# Designing a minibinder against a bacterial acetyltransferase

The target is an acetyltransferase from Gammaproteobacteria, or possibly one domain of it. The site spans strands and loops, mixing hydrophobic patches with charged side chains.

Target sequence: MIIDESAGEVVIGANTRICHGAVIQGPVVIGANCLIGNYAFIRPGTIISNGVKIGFATEIKNAVIEAEATIGPQCFIADSVVANQAYLGAQVRTSNHRLDEQPVSVRTPEGIIATGCDKLGCYIGKRSRLGVQVIILPGRIISPNTQLGPRVIVERNLPSGTYSLRQELIRTGD

Starting minibinder, 74 residues: MIFYRVYGNLSFDERVIVDIVGVIVLKETKGKFDRKLLKEKMEPFKDIYDRFIESIDKDEDAKELVELLGITQN

A model of the two together, with the target as the first chain:
Amino acid sequence: MIIDESAGEVVIGANTRICHGAVIQGPVVIGANCLIGNYAFIRPGTIISNGVKIGFATEIKNAVIEAEATIGPQCFIADSVVANQAYLGAQVRTSNHRLDEQPVSVRTPEGIIATGCDKLGCYIGKRSRLGVQVIILPGRIISPNTQLGPRVIVERNLPSGTYSLRQELIRTGD
Amino acid sequence: MIFYRVYGNLSFDERVIVDIVGVIVLKETKGKFDRKLLKEKMEPFKDIYDRFIESIDKDEDAKELVELLGITQN
Repeated sequence: MIIDESAGEVVIGANTRICHGAVIQGPVVIGANCLIGNYAFIRPGTIISNGVKIGFATEIKNAVIEAEATIGPQCFIADSVVANQAYLGAQVRTSNHRLDEQPVSVRTPEGIIATGCDKLGCYIGKRSRLGVQVIILPGRIISPNTQLGPRVIVERNLPSGTYSLRQELIRTGD
Repeated sequence: MIFYRVYGNLSFDERVIVDIVGVIVLKETKGKFDRKLLKEKMEPFKDIYDRFIESIDKDEDAKELVELLGITQN
């Protein structure tokens, strides 16, 4: 593992295991009883609470990962919040930049957060479970207790519920 | 951990606002949480900010955690 504190301190809580090949670039805070998977890349501005599991080769940047969340392998979680006990399947990706180069806005019932940021990810509500290869567009909010099937692209805020894609397989050969 | 105790005065939607603005602050400060900057960015949501800070100031474990993370640097 590599702990790089040249840009800021890395704090790691008790009983946390950092597996071989992981790289952590401070400033980073990691709580107790976490598992940081092989070849995970934890970048500056990241706060990982207690009991979090980070999968193989997952990249996390400027994100808050709350207690007991599980993030699968080969994810990209940037400029985002992953709330308590959320489960993210393999290759879940947050898109943090708009293609039109405009600042990211976050729509909430209490008002619009005009971020002024060219990059901002999403908010994933507590106990939500995201299937493999889910993509979340910049600034979206997924409400708590939400289940997303594989390959769902979150293009709007999602109220609590279960969402999946309909698929039709067409046999065109033997 | 004491995070959900701190947020006890806030609804889910209000917690989202605080957390998102917190991420923005972390981005602008390159990983150093700044309470002064948070207050500034929370101006459109002042009543939410005030209740969040009141919860932190009342909870000694939360207050210590916030100070450890540098959130009280104004």

All structures and outcomes here are computed, not measured, and real binding may differ. Each mutant is compared with its parent, the best design so far. Mutations always refer to the binder.

## Helix 2 and its flanks

Problem: What do p.Ile20Leu and p.Leu26Tyr, both in helix 2, do?

Solution: The mutant roughly matches the parent in silico and is not kept. Leu20 still meets target Tyr123 but trades target Ile113 for Val106. Tyr26 rests on target Ile47 as leucine did, so the packing appears comparable.

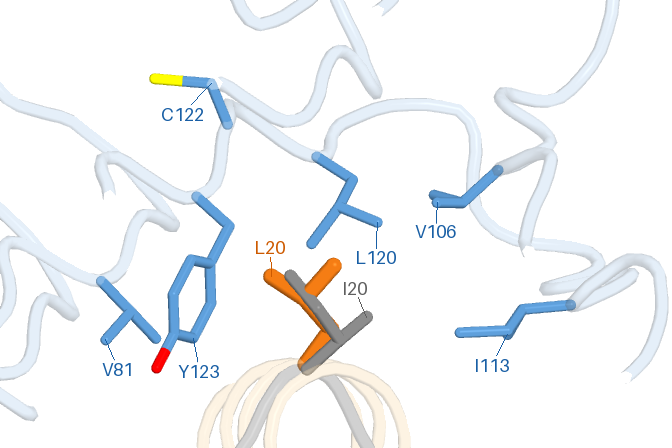
The p.Ile20Leu mutation, old side chain gray and new orange, with target Val106, Ile113 and Tyr123 in blue. Throughout, dashed lines are the polar contacts of just the one model drawn; a bond that most other predictions lack is treated as absent in the text.

Problem: How do p.Asp13Phe, p.Val16Trp and p.Ile17Tyr in helix 2 fare with the loop mutation p.Gly31Met?

Solution: Predicted binding is far weaker, and the parent stays. Its Asp13 touches target Pro109, its Val16 target Tyr123 and Ile141, and its Ile17 target Thr108, Glu110 and Ile113. Aromatic replacements may overcrowd this face, though the mutant cannot be placed reliably.

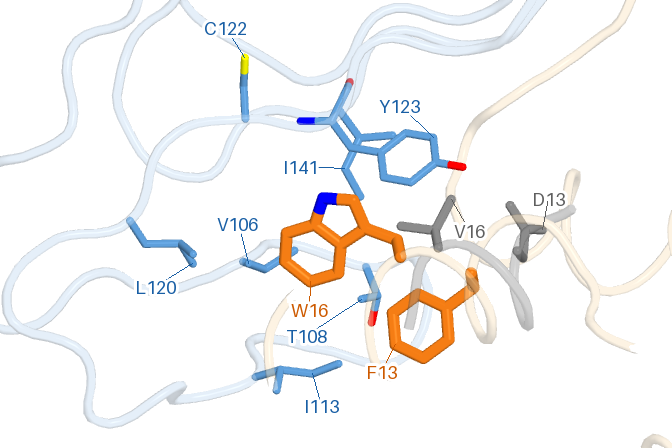
The p.Val16Trp and p.Asp13Phe mutations with target Thr108, Tyr123 and Ile141.

Problem: What follows from p.Val16Leu, p.Ile20Lys and p.Ile24Phe along helix 2?

Solution: This mutant greatly underperforms in silico and is dropped, its binding geometry uncertain. The parent's Ile20 lies against target Ile113 and Tyr123, and its Ile24 against target Thr115 and Cys117. Burying lysine's charge could be costly, as could either larger neighbour.

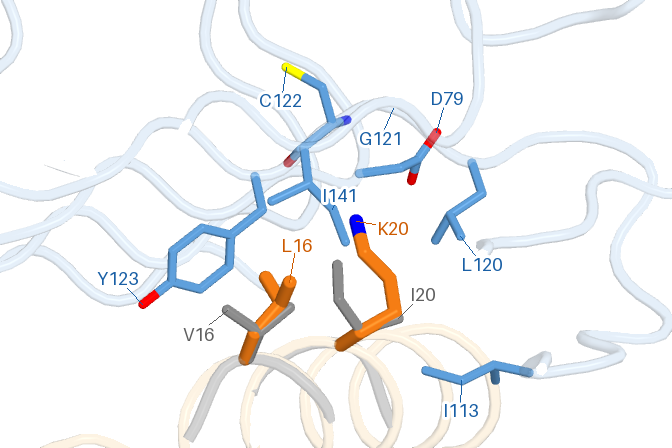
The p.Ile20Lys and p.Val16Leu mutations, overlaid on the parent's pose, with target Ile113, Tyr123 and Ile141.

Problem: What about p.Phe3Leu in helix 1, p.Val21Lys in helix 2 and p.Phe45Ile in a loop?

Solution: The mutant is predicted to bind much more weakly and is set aside. In the parent, Phe3 only grazes the target, Val21 makes no lasting contact, and Phe45 leans on target Ile113. Losing that ring or disturbing the binder's fold might matter, but there is no dependable pose to tell.

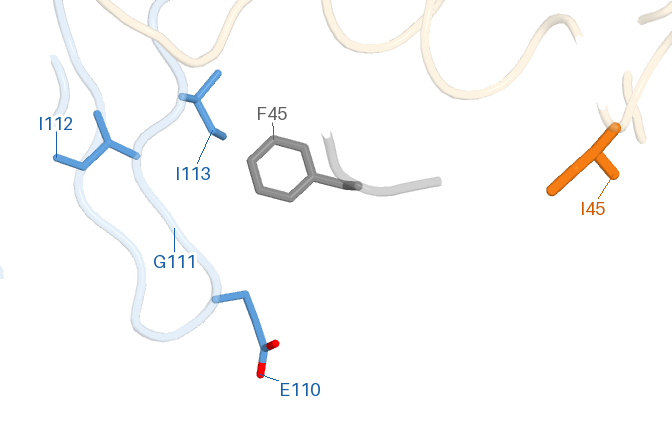
The p.Phe45Ile mutation, overlaid on the parent's pose, with target Gly111, Ile112 and Ile113.

Problem: How does the binder respond to p.Phe12Arg and p.Val16Lys in helix 2, plus p.Lys36Asp in helix 3?

Solution: It underperforms severely in silico, so the parent remains. Binder Phe12 had covered target Tyr123, Ile141, Ser143 and Pro144, a patch shared with binder Val16, while binder Lys36 had no steady partner. The mutant's placement is unresolved, but charges probably suit this largely nonpolar patch poorly.

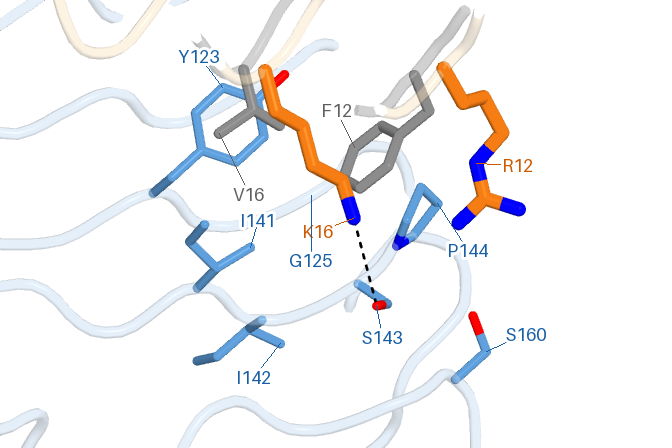
The p.Phe12Arg and p.Val16Lys mutations with target Tyr123, Ile141 and Pro144.

Problem: What happens with p.Val23Pro and p.Leu26Met in helix 2 and p.Leu69Met in helix 5?

Solution: Much weaker binding is predicted, and none is retained. The parent's Val23 has a backbone hydrogen bond with target Asn62, and the two leucines touch target Ile47 and Val29. No trustworthy pose emerges; proline, lacking an amide hydrogen, may distort the helix.

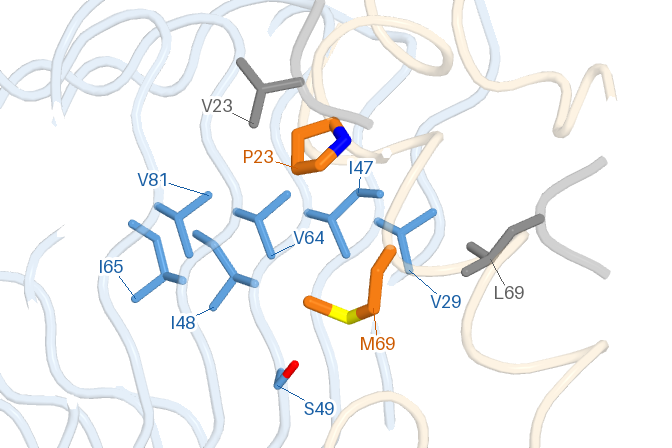
The p.Val23Pro and p.Leu69Met mutations, overlaid on the parent's pose, with target Val29, Ile47 and Val81.

Problem: Where do p.Ile20Phe and p.Val23Thr in helix 2, with p.Gly31Val in a loop, leave the design?

Solution: It underperforms in silico, and the parent stands. Phenylalanine may fit less well than isoleucine against target Ile113 and Tyr123, and threonine adds polarity where valine met target Asp79. With the mutant's position uncertain, neither explanation is established.

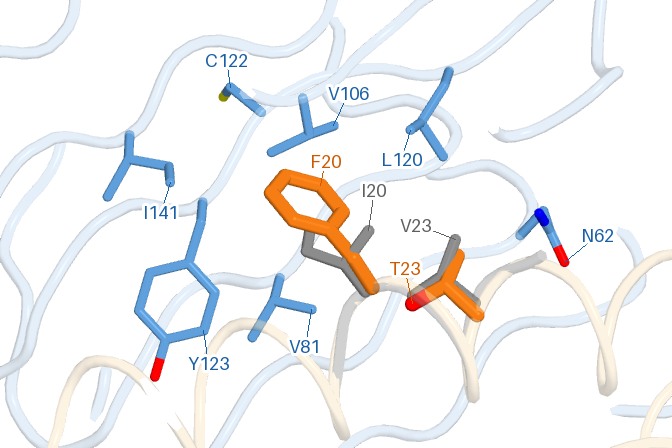
The p.Ile20Phe and p.Val23Thr mutations with target Asn62, Val81 and Tyr123.

## The amino terminus and helix 2

Problem: What is the effect of p.Phe3Thr in helix 1 with p.Asp19Glu in helix 2?

Solution: The mutant outperforms in silico and becomes the parent. Binder Phe3 hardly reached target Ser49, and Thr3 has no stable contact. Like the aspartate before it, Glu19 touches target Val81 and hydrogen-bonds to target Tyr123, near the target's similarly charged Glu66. These contacts do not explain the gain.

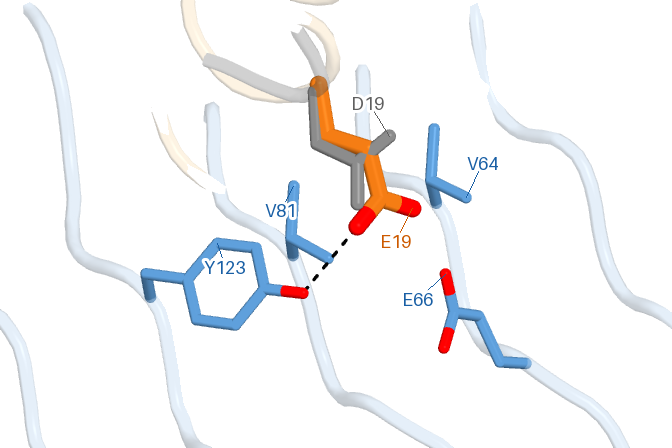
The p.Asp19Glu mutation with target Glu66, Val81 and Tyr123.

Problem: What comes of p.Met1Phe at the terminus, p.Tyr4Asp in helix 1 and p.Val23Leu in helix 2?

Solution: Tighter binding is predicted, and all three carry forward. Where methionine had no steady contact, Phe1 settles against target Ala67, Glu68, Asn84 and Gln85. Position 4 exchanges a hydrogen bond to target Asn84 for a salt bridge to target Lys126, and binder Thr3 now bonds to that asparagine. Position 23 loses its backbone bond with target Asn62 but reaches target Ala63, Ser80 and Val81. Broader packing and charge pairing may both contribute.

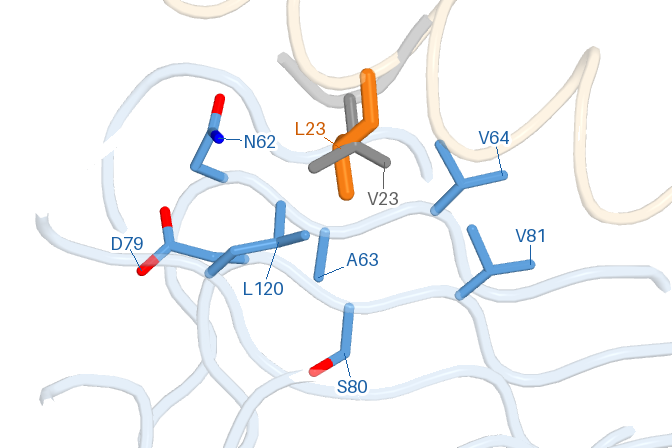
The p.Val23Leu mutation with target Ala63, Ser80 and Val81.

Problem: How do p.Phe12Val, p.Arg15Lys and p.Val16Ile, early in helix 2, compare?

Solution: Together they underperform by a wide margin in silico and are discarded. Of phenylalanine's partners, Val12 keeps only target Pro144. Lys15 loses arginine's salt bridge to target Glu66 and hydrogen bond to target Asn84. Ile16 preserves valine's contacts, making the other two mutations the likelier causes.

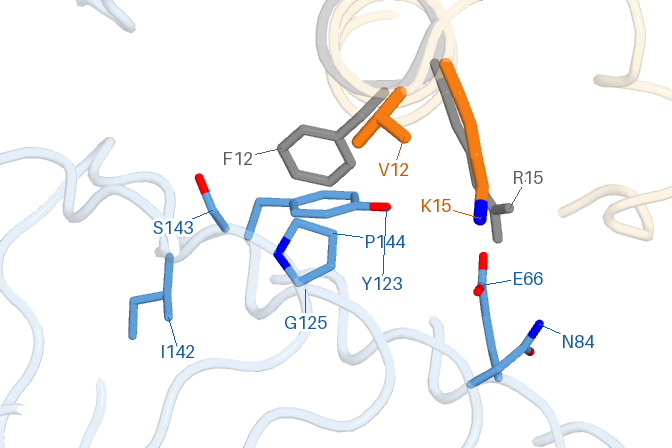
The p.Phe12Val and p.Arg15Lys mutations with target Glu66, Asn84, Tyr123 and Pro144.

## The loop after helix 2 and the surrounding helices

Problem: What results from p.Asp13Ser and p.Ile24Val in helix 2, p.Gly31Leu in the following loop and p.Asp57Glu in helix 4?

Solution: This mutant is predicted to bind more tightly and replaces the parent. Leu31 adds packing against target Pro27, Gly45 and Ile47. Ser13 stays on target Pro109 and hydrogen-bonds to target Glu110, an acid that aspartate would tend to repel. Both plausibly help, since Val24 keeps isoleucine's partners and Glu57 has no regular target contact.

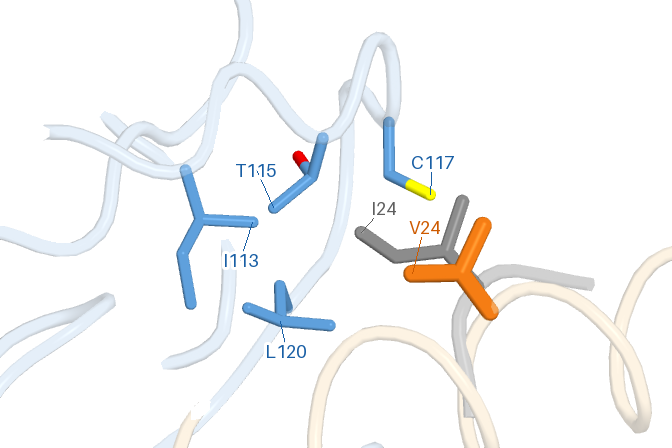
The p.Ile24Val mutation with target Thr115 and Cys117.

Problem: What do p.Thr3Phe and p.Asp4Arg in helix 1 do alongside p.Leu31Gly in the loop?

Solution: Predicted binding weakens sharply, so the parent is retained. Phe3 touches target Ser49 but forfeits the hydrogen bond to target Asn84. Arg4 replaces a salt bridge with positive charge beside target Lys126 and Arg127, and Gly31 gives up nearly all of leucine's packing. Each could share the blame.

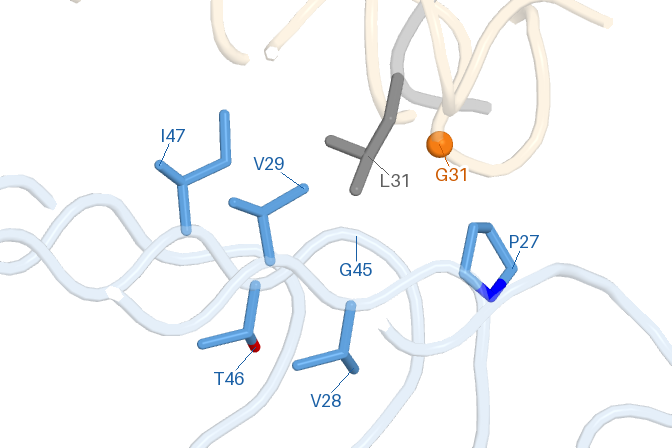
The p.Leu31Gly mutation with target Pro27, Gly45 and Ile47.

Problem: How does helix 2 take p.Ile17Thr, p.Ile20Trp and p.Leu26Met?

Solution: In silico the mutant underperforms heavily and goes no further. Both isoleucines had pressed on target Ile113, whereas binder Leu26 only brushed target Ile47. Threonine may offer too little nonpolar surface and tryptophan too much bulk, although the modelled complex is too uncertain to show this.

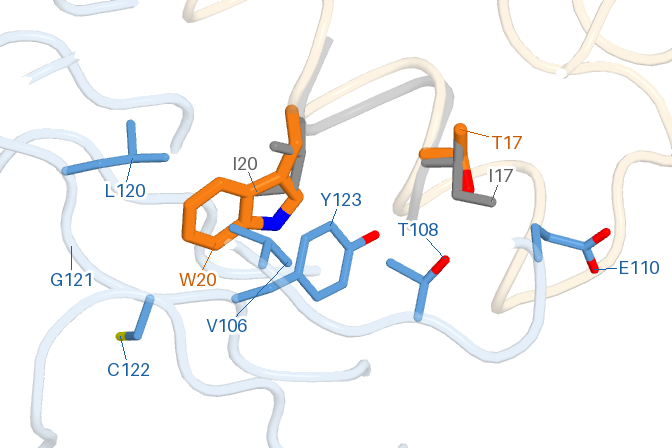
The p.Ile20Trp and p.Ile17Thr mutations with target Thr108, Glu110 and Tyr123.

Problem: What about p.Asp4Glu in helix 1 with p.Leu65Phe and p.Leu68Phe in helix 5?

Solution: The mutant outperforms the parent in silico and takes its place. Yet Glu4 only skims target Lys126, losing the salt bridge, Phe68 loses leucine's contact with target Val29, and binder position 65 still lacks a steady partner. The contacts leave the gain unexplained; better packing within the binder is one possibility.

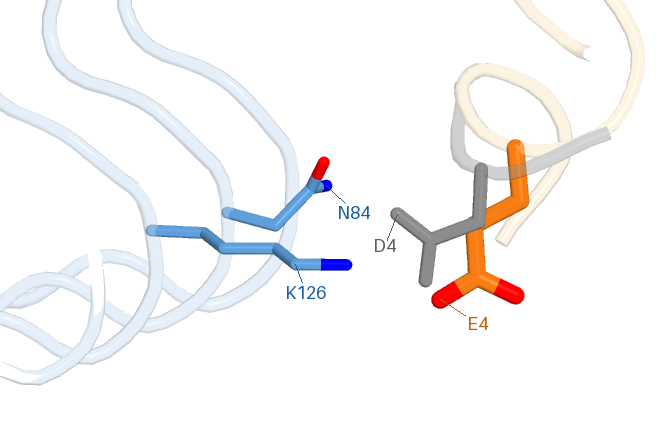
The p.Asp4Glu mutation with target Asn84 and Lys126.

Problem: What happens when p.Arg15Lys in helix 2 joins the loop mutations p.Leu31Thr and p.Phe45Tyr?

Solution: The mutant is predicted to bind far more weakly and is not adopted. Lys15 keeps the salt bridge to target Glu66 but loses hydrogen bonds to target Asn84 and Tyr123. Thr31 touches target Pro44 instead of Ile47, and Tyr45 largely loses phenylalanine's hold on target Gly111 and Ile113. Arginine's branched head and the nonpolar loop residues may all matter.

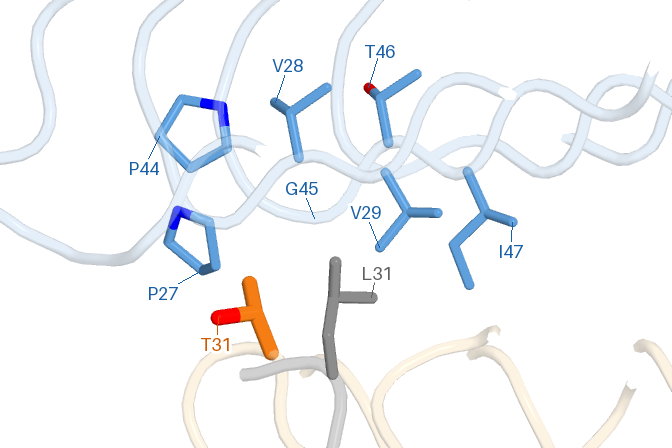
The p.Leu31Thr mutation with target Pro27, Pro44, Gly45 and Ile47.

## The whole interface

The best design is the mutant that added p.Asp4Glu, p.Leu65Phe and p.Leu68Phe. It far outperforms the start in silico, with a confidently predicted interface. Relative to the start, it carries p.Met1Phe, p.Phe3Thr, p.Tyr4Glu, p.Asp13Ser, p.Asp19Glu, p.Val23Leu, p.Ile24Val, p.Gly31Leu, p.Asp57Glu, p.Leu65Phe and p.Leu68Phe.

Final sequence: FITERVYGNLSFSERVIVEIVGLVVLKETKLKFDRKLLKEKMEPFKDIYDRFIESIEKDEDAKEFVEFLGITQN

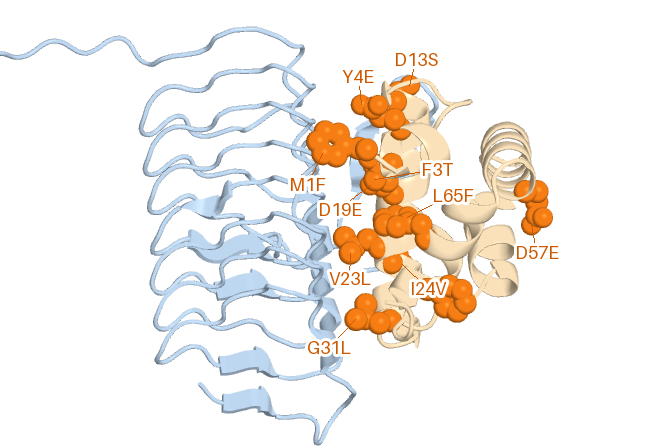
The final complex, target pale blue and binder pale orange, with side chains that differ from the start as orange spheres.

Because mutations came in groups, preferences at single positions are inferences. The predictions favor a hydrophobic face on binder helix 2: phenylalanine at 12 and modest aliphatic side chains at 16, 17 and 20, covering target Ile113, Tyr123 and Ile141. Binder Leu23, Val24 and Leu31 extend this packing, with Phe1 and Phe45 on the flanks.

Around that face, they favor binder Arg15 for target Glu66 and Asn84, binder Glu19 for target Tyr123, and small hydroxyl side chains at 3 and 13 for target Asn84 and Glu110, respectively. Binder Lys27, never varied, pairs with target Asp79. They disfavor positive charge at binder positions 4, 12, 16 and 20, aromatic bulk at 16, 17, 20 and 24, proline within helix 2, and trimming Phe12 or Leu31.